# Minibinder design against a bacterial AB hydrolase-1 domain-containing protein

Target sequence: MNGPTSVPSMTDLAASLGVRIHDPAPPRDVYWTRAGCRSHGFDWGGPGPAVLLLHGGGLNAHTWDFVCLGLRGAARLVALDLRGHGDSDWSDDYRIGAMAEDVVAAADRLGFDRVRLVGMSLGGVVAAQVAAAHPGRVERLALVDVAPGVDFDSTERVRTFMAGLGPVDAIDTVVDAALRVSPRADRARVTYRMRALFRRAPDGGWVPKGDPRPPDFPAILAAIDRLAAQLTGLPVLLVRGGRSRVLPQSTAERLIARVPDGELVVVPDAGHNVQEDDPAALITALRAFLTR

Starting binder sequence: MTAEELLDEFEELYKKIKETNSPEKILDLFQKLYNIVYPYFLEFYKKVKNTSDKEDLKEYKRVRRKYNEIYFDAFFKLIDLEKKEE

Modelled complex:
């Protein structure tokens, strides 16, 4: 039975966003354990260089679904759930360093001696920490919409309110709320995102996958401030959403001016979630960068 | 904390949320509401893996529905107040 809450096809949504799809098959689940935390990721397969993709705070590996559909075949792609997100375990330790070591453990589990990293927001901070702590393991680093001086205050109220969103009877409850805040947003894409962030409960309801405990936001901001020092010694791509209220253009330019081997790409019509707003444009930039 | 004690606390916080037109106070009261309910939802998440107890699920659904009523009323009140400030 297809009610108004039925999940839109991943491939139909990707195609509607201009993503060219060669292989629509779902990814395989992969698991690894480090320091008592069992982590999860999606292995999209593919030949070529090993690429690990890291989501932003409050998201999960599904944020990369459209990007991975389009990049598939150009690289060996694995999208990770950071600890406390998606299908990875929750933990009492959410330090950036702990997350970075989980990423290294994923590479080891998958047999990747060296990797290329794509990190969105929080995921970019984690990727930079991997590069700094394990310089022989990271060949290139793409950052999506993060740099020292990001402005999270512009979204603080919405983020704080969304953090209190708990279990619901129906997924439409959260979809309707999101559309009331952003009335021009596409219902099918919002539904896809919310179904990715929640799982079905045995009672027929929906529970969030992510750890509901508040993040240590001061520690995250401090780690963001250290990004420039971590980006020496490897090629770096910074992708900015042109409509991003989080990462101003001048802030992005200041970071790249401090990175010896850096380049900046702006995706004009994307906000902070570039990978979901304009996956086709992000795929173009990532393919050019990650296959060199 | 029992479900009835949680629901009583919810009503007290909800009354205060309805009484204020301060966005900052609404966020503070919402944070208090969340802190009260979070342990209860966490315990249900643990039970979800193993439960077939229909009375526990019924009680959980009652708490969940009341929390959601308050949560969305507070959220949309906050949004409406911010529109007036523009």
């Amino acid at each position: 039975m297809n009610g108004p809450t039925s999940v839109p096809s991943m491939t139909d949504l990707a195609a509607s966003l201009g993503v060219r799809i060669h292989d629509p098959a779902p990814p395989r689940d992969v698991y690894w354990t480090r320091a008592g935390c069992r982590s999860h990721g999606f292995d999209w397969g593919g030949p070529g260089p090993a690429v690990l993709l890291l989501h932003g705070g409050g998201l999960n590996a599904h944020t990369w679904d459209f990007v991975c559909l389009g990049l598939r075949g150009a690289a060996r792609l694995v999208a990770l759930d950071l600890r406390g997100h998606g299908d990875s375990d929750w933990s009492d330790d959410y330090r950036i360093g702990a997350m970075a070591e989980d990423v290294v453990a994923a590479a080891d589990r998958l047999g990747f001696d060296r990797v290329r990293l794509v990190g969105m927001s929080l995921g970019g901070v984690v990727a930079a920490q991997v590069a700094a702590a394990h310089p022989g393991r990271v060949e290139r680093l793409a950052l999506v919409d993060v740099a020292p001086g990001v402005d999270f205050d512009s979204t603080e109220r919405v983020r704080t309110f969304m953090a209190g969103l708990g279990p619901v009877d129906a997924i439409d409850t959260v979809v309707d709320a999101a559309l009331r805040v952003s009335p021009r947003a596409d219902r099918a894409r919002v539904t896809y995102r919310m179904r990715a962030l929640f799982r079905r409960a045995p009672d027929g309801g929906w529970v969030p996958k992510g750890d509901p405990r508040p993040p240590d936001f001061p520690a995250i901001l401090a780690a963001i401030d250290r990004l420039a020092a971590q980006l020496t010694g490897l090629p770096v791509l910074l992708v900015r959403g042109g409509r991003s209220r989080v990462l101003p253009q001048s802030t992005a330019e200041r970071l790249i001016a401090r990175v010896p081997d850096g380049e900046l790409v702006v995706v004009p019509d994307a906000g902070h979630n570039v990978q979901e707003d304009d996956p086709a444009a992000l795929i173009t930039a990532l393919r050019a960068f990650l296959t060199r | 904390m029992t479900a009835e004690e949680l629901l009583d606390e919810f009503e007290e916080l909800y009354k205060k949320i309805k009484e204020t037109n301060s966005p900052e106070k609404i966020l503070d009261l919402f944070q208090k509401l969340y802190n009260i309910v979070y342990p209860y939802f966490l315990e249900f998440y643990k039970k979800v893996k193993n439960t077939s107890d229909k009375e526990d699920l019924k009680e959980y659904k009652r708490v969940r529905r009341k929390y959601n009523e308050i949560y969305f009323d507070a959220f949309f009140k906050l949004i409406d107040l911010e529109k007036k400030e523009e």

All structures and outcomes below are computed predictions, and none was measured experimentally.

## 1. Binder position 75

Histidine in place of Phe75 appeared to boost predicted binding, and this mutant became the baseline. On the binder's third helix, phenylalanine had rested against the target's Phe161 and Val181. Histidine kept Phe161 and traded Val181 for Thr160, which the binder's Leu27 and Phe30 now reached too. A smaller, more polar ring may have suited the threonine's neighbourhood better.

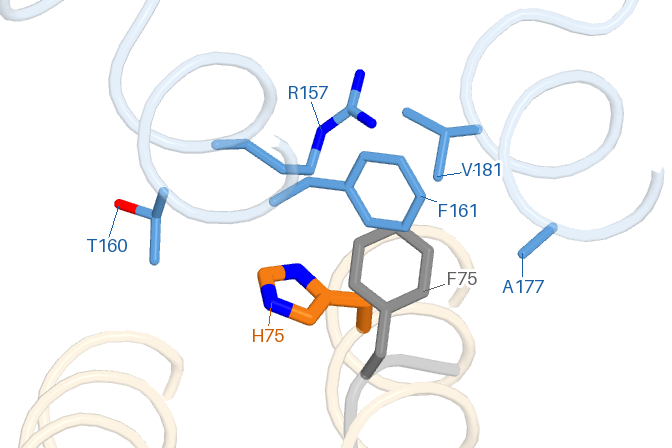
Histidine in place of Phe75 near target Thr160, Phe161 and Val181, with the old side chain gray, the new one orange and target residues blue. Throughout, dashed lines are the polar contacts of just the one model drawn; the text goes by what most predictions agree on, which may be fewer bonds.

## 2. Binder positions 42, 72 and 76

Relative to the baseline, isoleucine in place of Leu42, methionine in place of Phe72 and alanine in place of Phe76 made a far poorer predicted binder. Residue 42 shifted from the target's Trp90 to Pro212 and Arg213. Met72 lost target Phe161, while Ala76 lost Ala177 and only grazed Arg180. Removing two rings from the third helix probably left this surface poorly covered, though no swap was isolated.

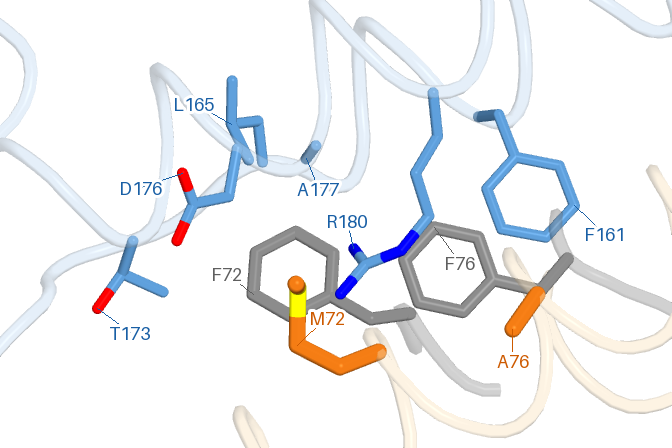
Methionine in place of Phe72 and alanine in place of Phe76, near target Phe161, Thr173, Ala177 and Arg180.

## 3. Binder positions 35, 64 and 72

Given arginine in place of Asn35, tyrosine in place of Arg64 and isoleucine in place of Phe72, the binder was expected to bind worse. Tyr64 stayed against the target's Pro167 but, being uncharged, could not keep the salt bridges to Asp169 and Asp203. Ile72 exchanged target Phe161, Thr173 and Ala177 for Leu165. Either loss could have mattered, whereas residue 35 had hardly met the target to begin with.

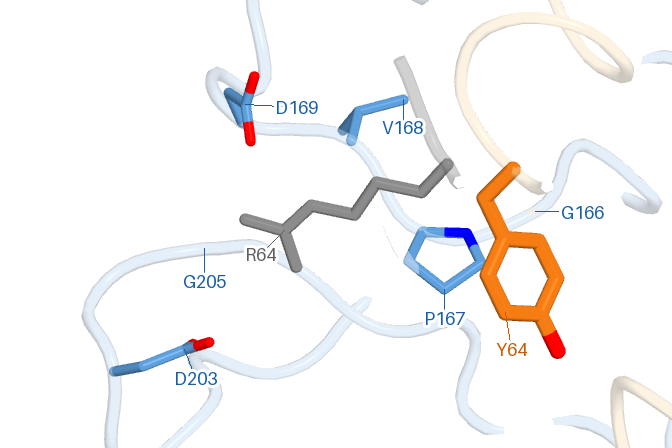
Tyrosine in place of Arg64, near target Pro167, Asp169 and Asp203.

## 4. Binder position 42

With valine in place of Leu42, the binder's predicted hold stayed about the same, and the baseline was kept. The shorter side chain on the second helix left the target's Trp90 and settled against Pro212. One nonpolar contact seemingly substituted for another, hinting that the similar shift in mutant 2 had not been its main problem.

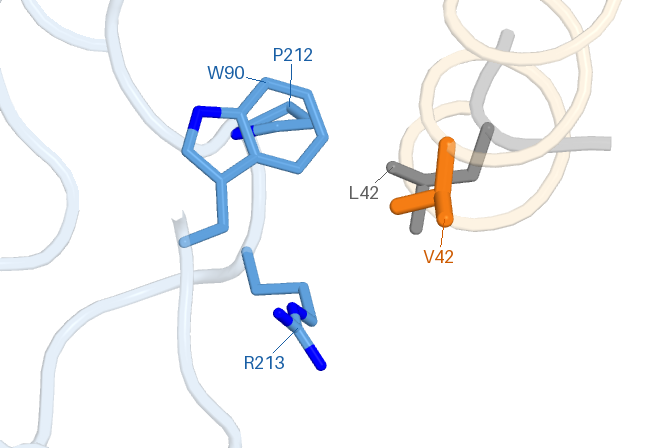
Valine in place of Leu42, near target Trp90, Pro212 and Arg213.

## 5. Binder position 45

The mutant with histidine in place of Tyr45 was predicted to bind less tightly than the baseline. Tyrosine, on the second helix, had spanned the target's Trp90 and the strand residue Val207. Histidine reached only Trp90, so the shorter ring probably gave up useful nonpolar contact.

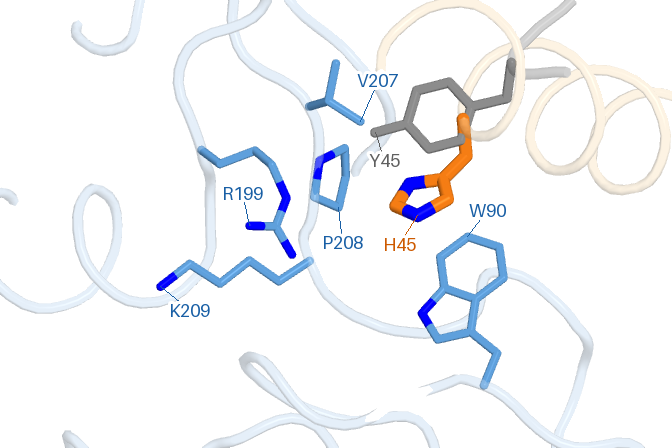
Histidine in place of Tyr45, near target Trp90 and Val207.

## 6. Binder positions 41, 78 and 82

In the model, methionine in place of Phe41, phenylalanine in place of Leu78 and lysine in place of Glu82 appeared to compromise binding. Met41 still lay against the target's Pro167, and Phe78 gained Phe161. Lys82, however, lost the salt bridge to target Arg157. Reversing the charge beside an arginine was a plausible cause, although the swaps were not separated.

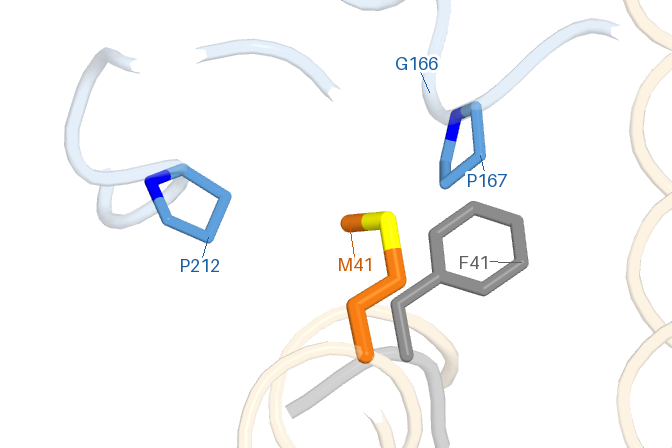
Methionine in place of Phe41, near target Gly166, Pro167 and Pro212.

## 7. Binder position 38

Compared with the baseline, glycine in place of Tyr38 made a much poorer predicted binder. The tyrosine had lain along the target's loop at Arg213 and Pro214, where a flat ring could cover both the arginine's long side chain and the proline. Glycine offered nothing to replace it and may also have destabilized the binder's second helix.

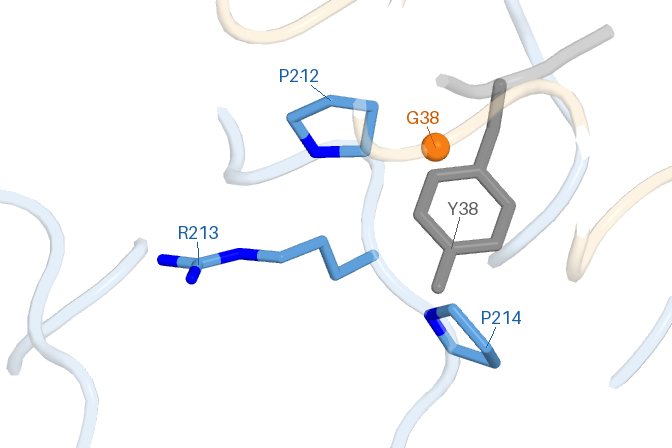
Glycine in place of Tyr38, near target Pro212, Arg213 and Pro214.

## 8. Binder positions 34, 45 and 71

A binder given arginine in place of Tyr34, asparagine in place of Tyr45 and glycine in place of Tyr71 was expected to bind far worse. It could not be placed reliably on the target, leaving only the old contacts to interpret. Tyr34 had hydrogen-bonded to the backbone of target Pro212, Tyr45 had covered Trp90 and Val207, and Tyr71 had sat against Phe161, Gly164 and Leu165. Losing all three rings probably removed too much of the interface.

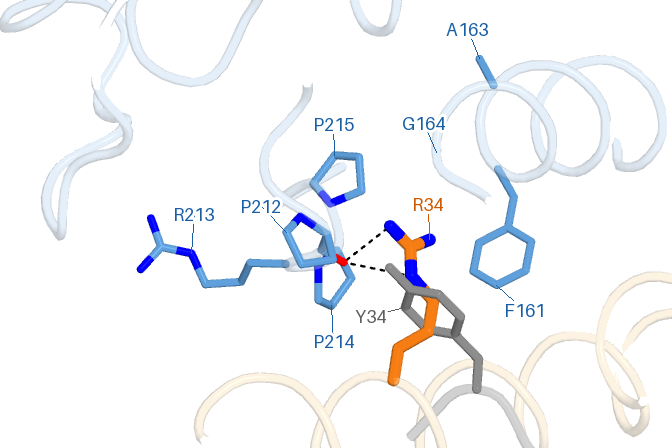
Arginine in place of Tyr34, near target Gly164 and Pro212.

## 9. Binder positions 34, 41 and 67

With histidine in place of Tyr34, leucine in place of Phe41 and leucine in place of Tyr67, the predicted hold loosened sharply. Again the binder's position was uncertain. The tyrosines had hydrogen-bonded to the target's backbone, Tyr34 at Pro212 and Tyr67 at Gly164, while Phe41 had covered Pro167. Histidine may have been too short for its bond, and leucine had no hydroxyl to offer.

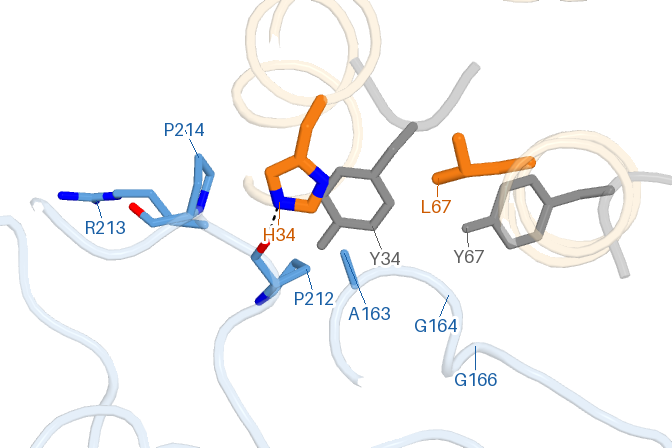
Histidine in place of Tyr34 and leucine in place of Tyr67, near target Gly164 and Pro212.

## 10. Binder position 41

The mutant with arginine in place of Phe41 was predicted to bind far less tightly than the baseline. Arginine still touched the target's Pro167, but the binder's Phe30 and Tyr34 both lost contact with target Gly164. A flexible, charged side chain was probably a poorer partner for proline than a flat ring, and may have unsettled the second helix.

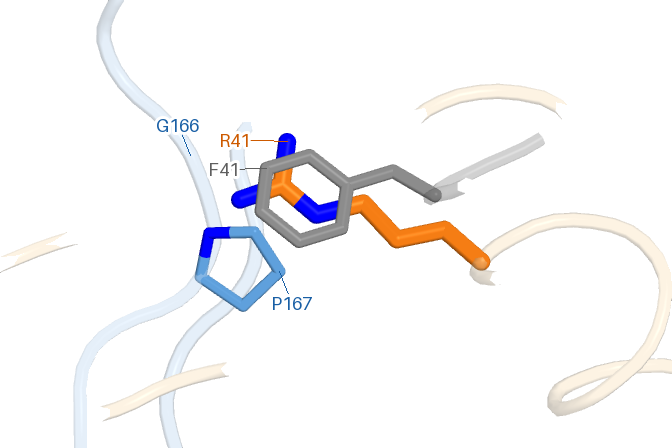
Arginine in place of Phe41, near target Gly166 and Pro167.

## 11. Binder positions 44, 45 and 76

Per the model, arginine in place of Phe44, histidine in place of Tyr45 and tyrosine in place of Phe76 appeared to boost binding, and all three entered the baseline. Residue 44 made no lasting target contact in either form. His45 again lost the target's Val207, and Tyr76 kept Ala177 and Arg180. The contacts did not explain the gain. Since His45 alone had been unfavorable, one or both of the other swaps presumably outweighed it.

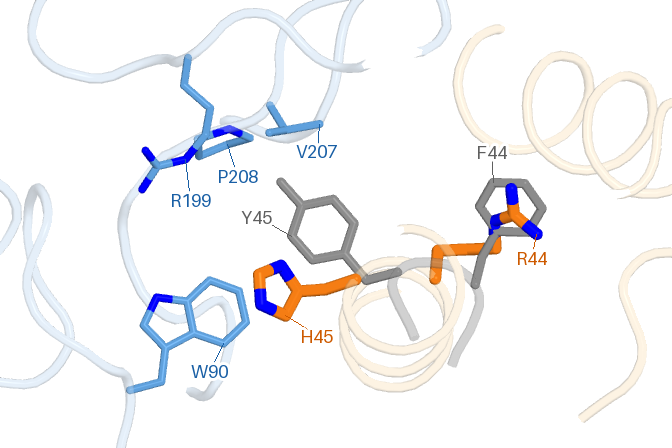
Histidine in place of Tyr45 and arginine in place of Phe44, near target Trp90 and Val207.

## 12. Binder position 41

Relative to the new baseline, arginine in place of Phe41 made a poorer predicted binder. It reached the target's Pro212 as well as Pro167, but binder Tyr34 again lost Gly164, and binder Arg65 no longer rested against Asp169. The penalty was milder than in mutant 10, yet both results pointed toward a ring at this position.

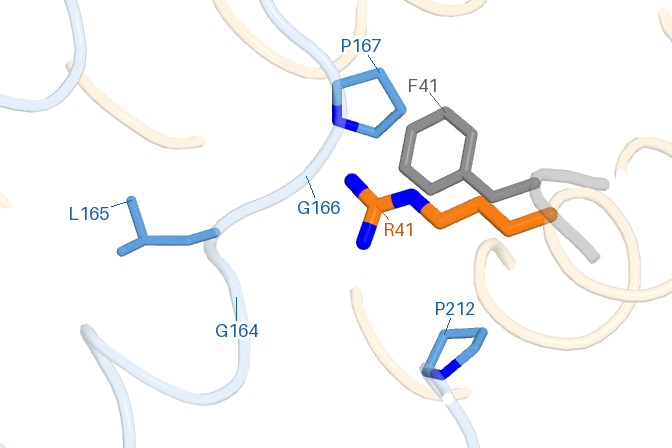
Arginine in place of Phe41, near target Gly164, Pro167 and Pro212.

## 13. Binder positions 16, 41 and 71

Given glutamine in place of Lys16, arginine in place of Phe41 and phenylalanine in place of Tyr71, the binder was expected to bind about as well, and the baseline stayed. Residue 16, on the first helix, lay outside the interface. Phe71 lost a hydrogen bond to the backbone of target Phe161 but still covered Phe161, Gly164 and Leu165. Something evidently offset the cost of Arg41, more plausibly Phe71 than the distant Gln16.

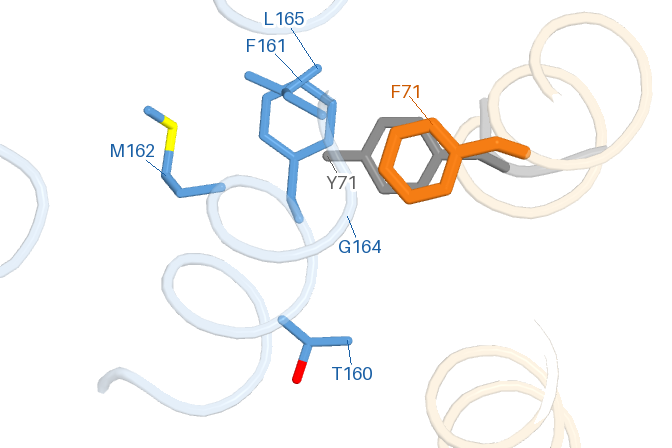
Phenylalanine in place of Tyr71, near target Phe161, Gly164 and Leu165.

## 14. Binder positions 65, 68 and 71

With asparagine in place of Arg65, methionine in place of Asn68 and isoleucine in place of Tyr71, the predicted hold loosened greatly. No dependable binding arrangement emerged. The swaps removed the charge paired with the target's Asp169, the amide bonded to the backbone of Pro167, and the ring covering Phe161, Gly164 and Leu165. Any of these third-helix losses could have contributed.

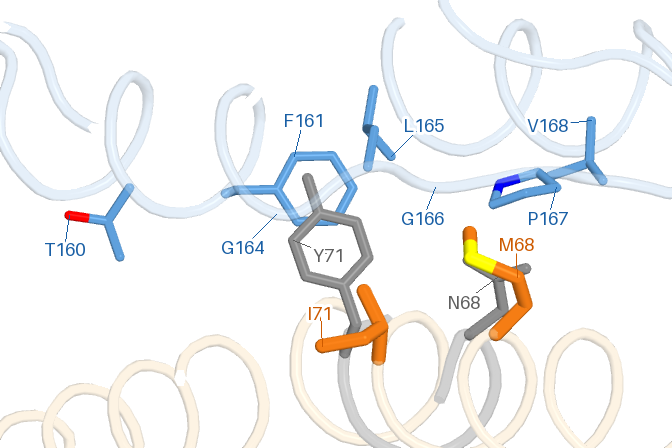
Isoleucine in place of Tyr71 and methionine in place of Asn68, near target Phe161, Leu165 and Pro167.

## 15. Binder positions 27, 38 and 82

The mutant with isoleucine in place of Leu27, phenylalanine in place of Tyr38 and leucine in place of Glu82 was predicted to bind far less tightly. Ile27 lost the target's Glu156 and Thr160, Phe38 lost Pro214, and Leu82 could not form a salt bridge with Arg157. The binder's Glu24 took up that pairing, but this apparently did not make up for the combined losses.

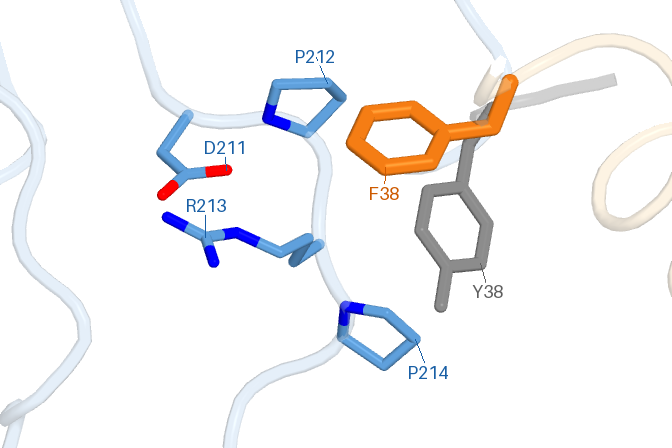
Phenylalanine in place of Tyr38, near target Pro212, Arg213 and Pro214.

## 16. Binder positions 30, 38 and 65

In the model, tyrosine in place of Phe30, glycine in place of Tyr38 and histidine in place of Arg65 appeared to compromise binding severely. The complex was too uncertain to read new contacts from. Gly38 had already been very costly alone, and histidine was unlikely to preserve the salt bridge to target Asp169. Little could therefore be inferred about Tyr30.

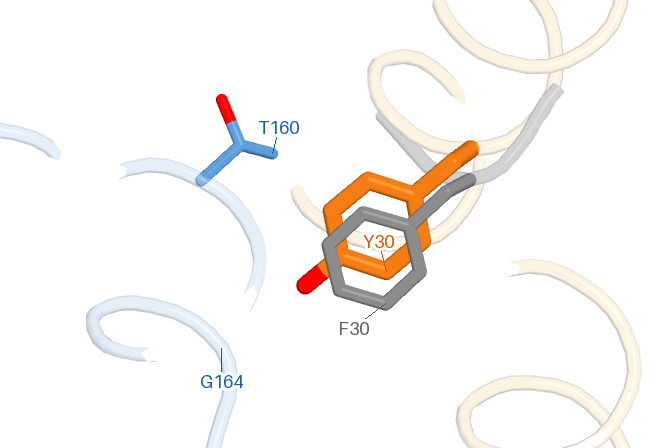
Tyrosine in place of Phe30, near target Thr160 and Gly164.

## 17. Binder positions 30, 71 and 79

Relative to the baseline, tyrosine in place of Phe30, phenylalanine in place of Tyr71 and alanine in place of Ile79 made a better predicted binder, and all three were kept. Tyr30 retained the target's Thr160 but lost Gly164, and Ala79 still touched Val181. Phe71 covered the same residues as before, without the hydrogen bond. No new contact explained the gain, although it agreed with mutant 13 in suggesting that residue 71 needed its ring more than its hydroxyl.

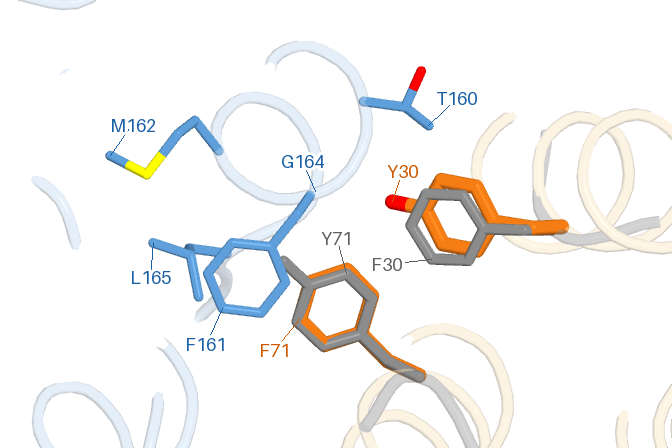
Phenylalanine in place of Tyr71 and tyrosine in place of Phe30, near target Thr160, Phe161, Gly164 and Leu165.

## The resulting design

Mutant 17 was the best overall, with a confidently modelled interface and far better predicted binding than the start. It carried Tyr30, Arg44, His45, Phe71, His75, Tyr76 and Ala79.

Final binder sequence: MTAEELLDEFEELYKKIKETNSPEKILDLYQKLYNIVYPYFLERHKKVKNTSDKEDLKEYKRVRRKYNEIFFDAHYKLADLEKKEE

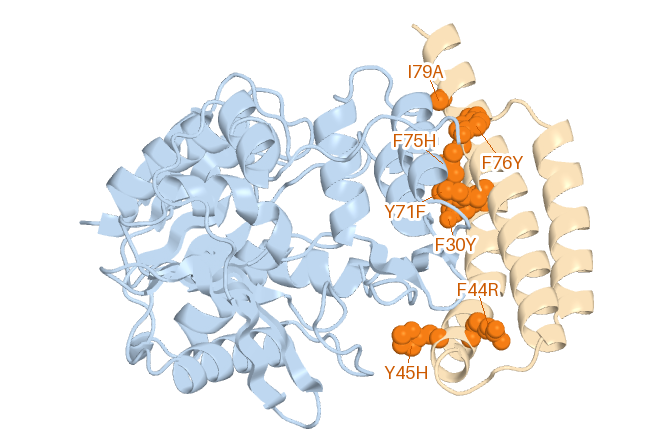
The whole final complex, with the target pale blue, the binder pale orange and side chains that differ from the start as orange spheres.

## What the predictions favored

The predictions favored aromatic rings along the binder's second and third helices. Single swaps supported Tyr38 against the target's Pro212 to Pro214 loop, Phe41 against Pro167, and histidine at 75 beside Thr160 and Phe161. Combined swaps suggested keeping rings at binder positions 71, 72 and 76, over the target surface formed by Phe161, Leu165, Ala177 and Arg180. Binder position 42 accepted leucine or valine, and tyrosine beat histidine at 45 when compared alone.

The favored polar contacts, all inferred from combined swaps, were hydrogen bonds from the binder's Tyr34, Tyr67 and Asn68 to the target's backbone, along with complementary charges. Binder Arg64 and Arg65 faced the acidic patch of target Asp169 and Asp203, and binder Glu82 faced Arg157. The predictions argued against glycine at 38, arginine at 41, stripping several rings at once, and removing or reversing those paired charges.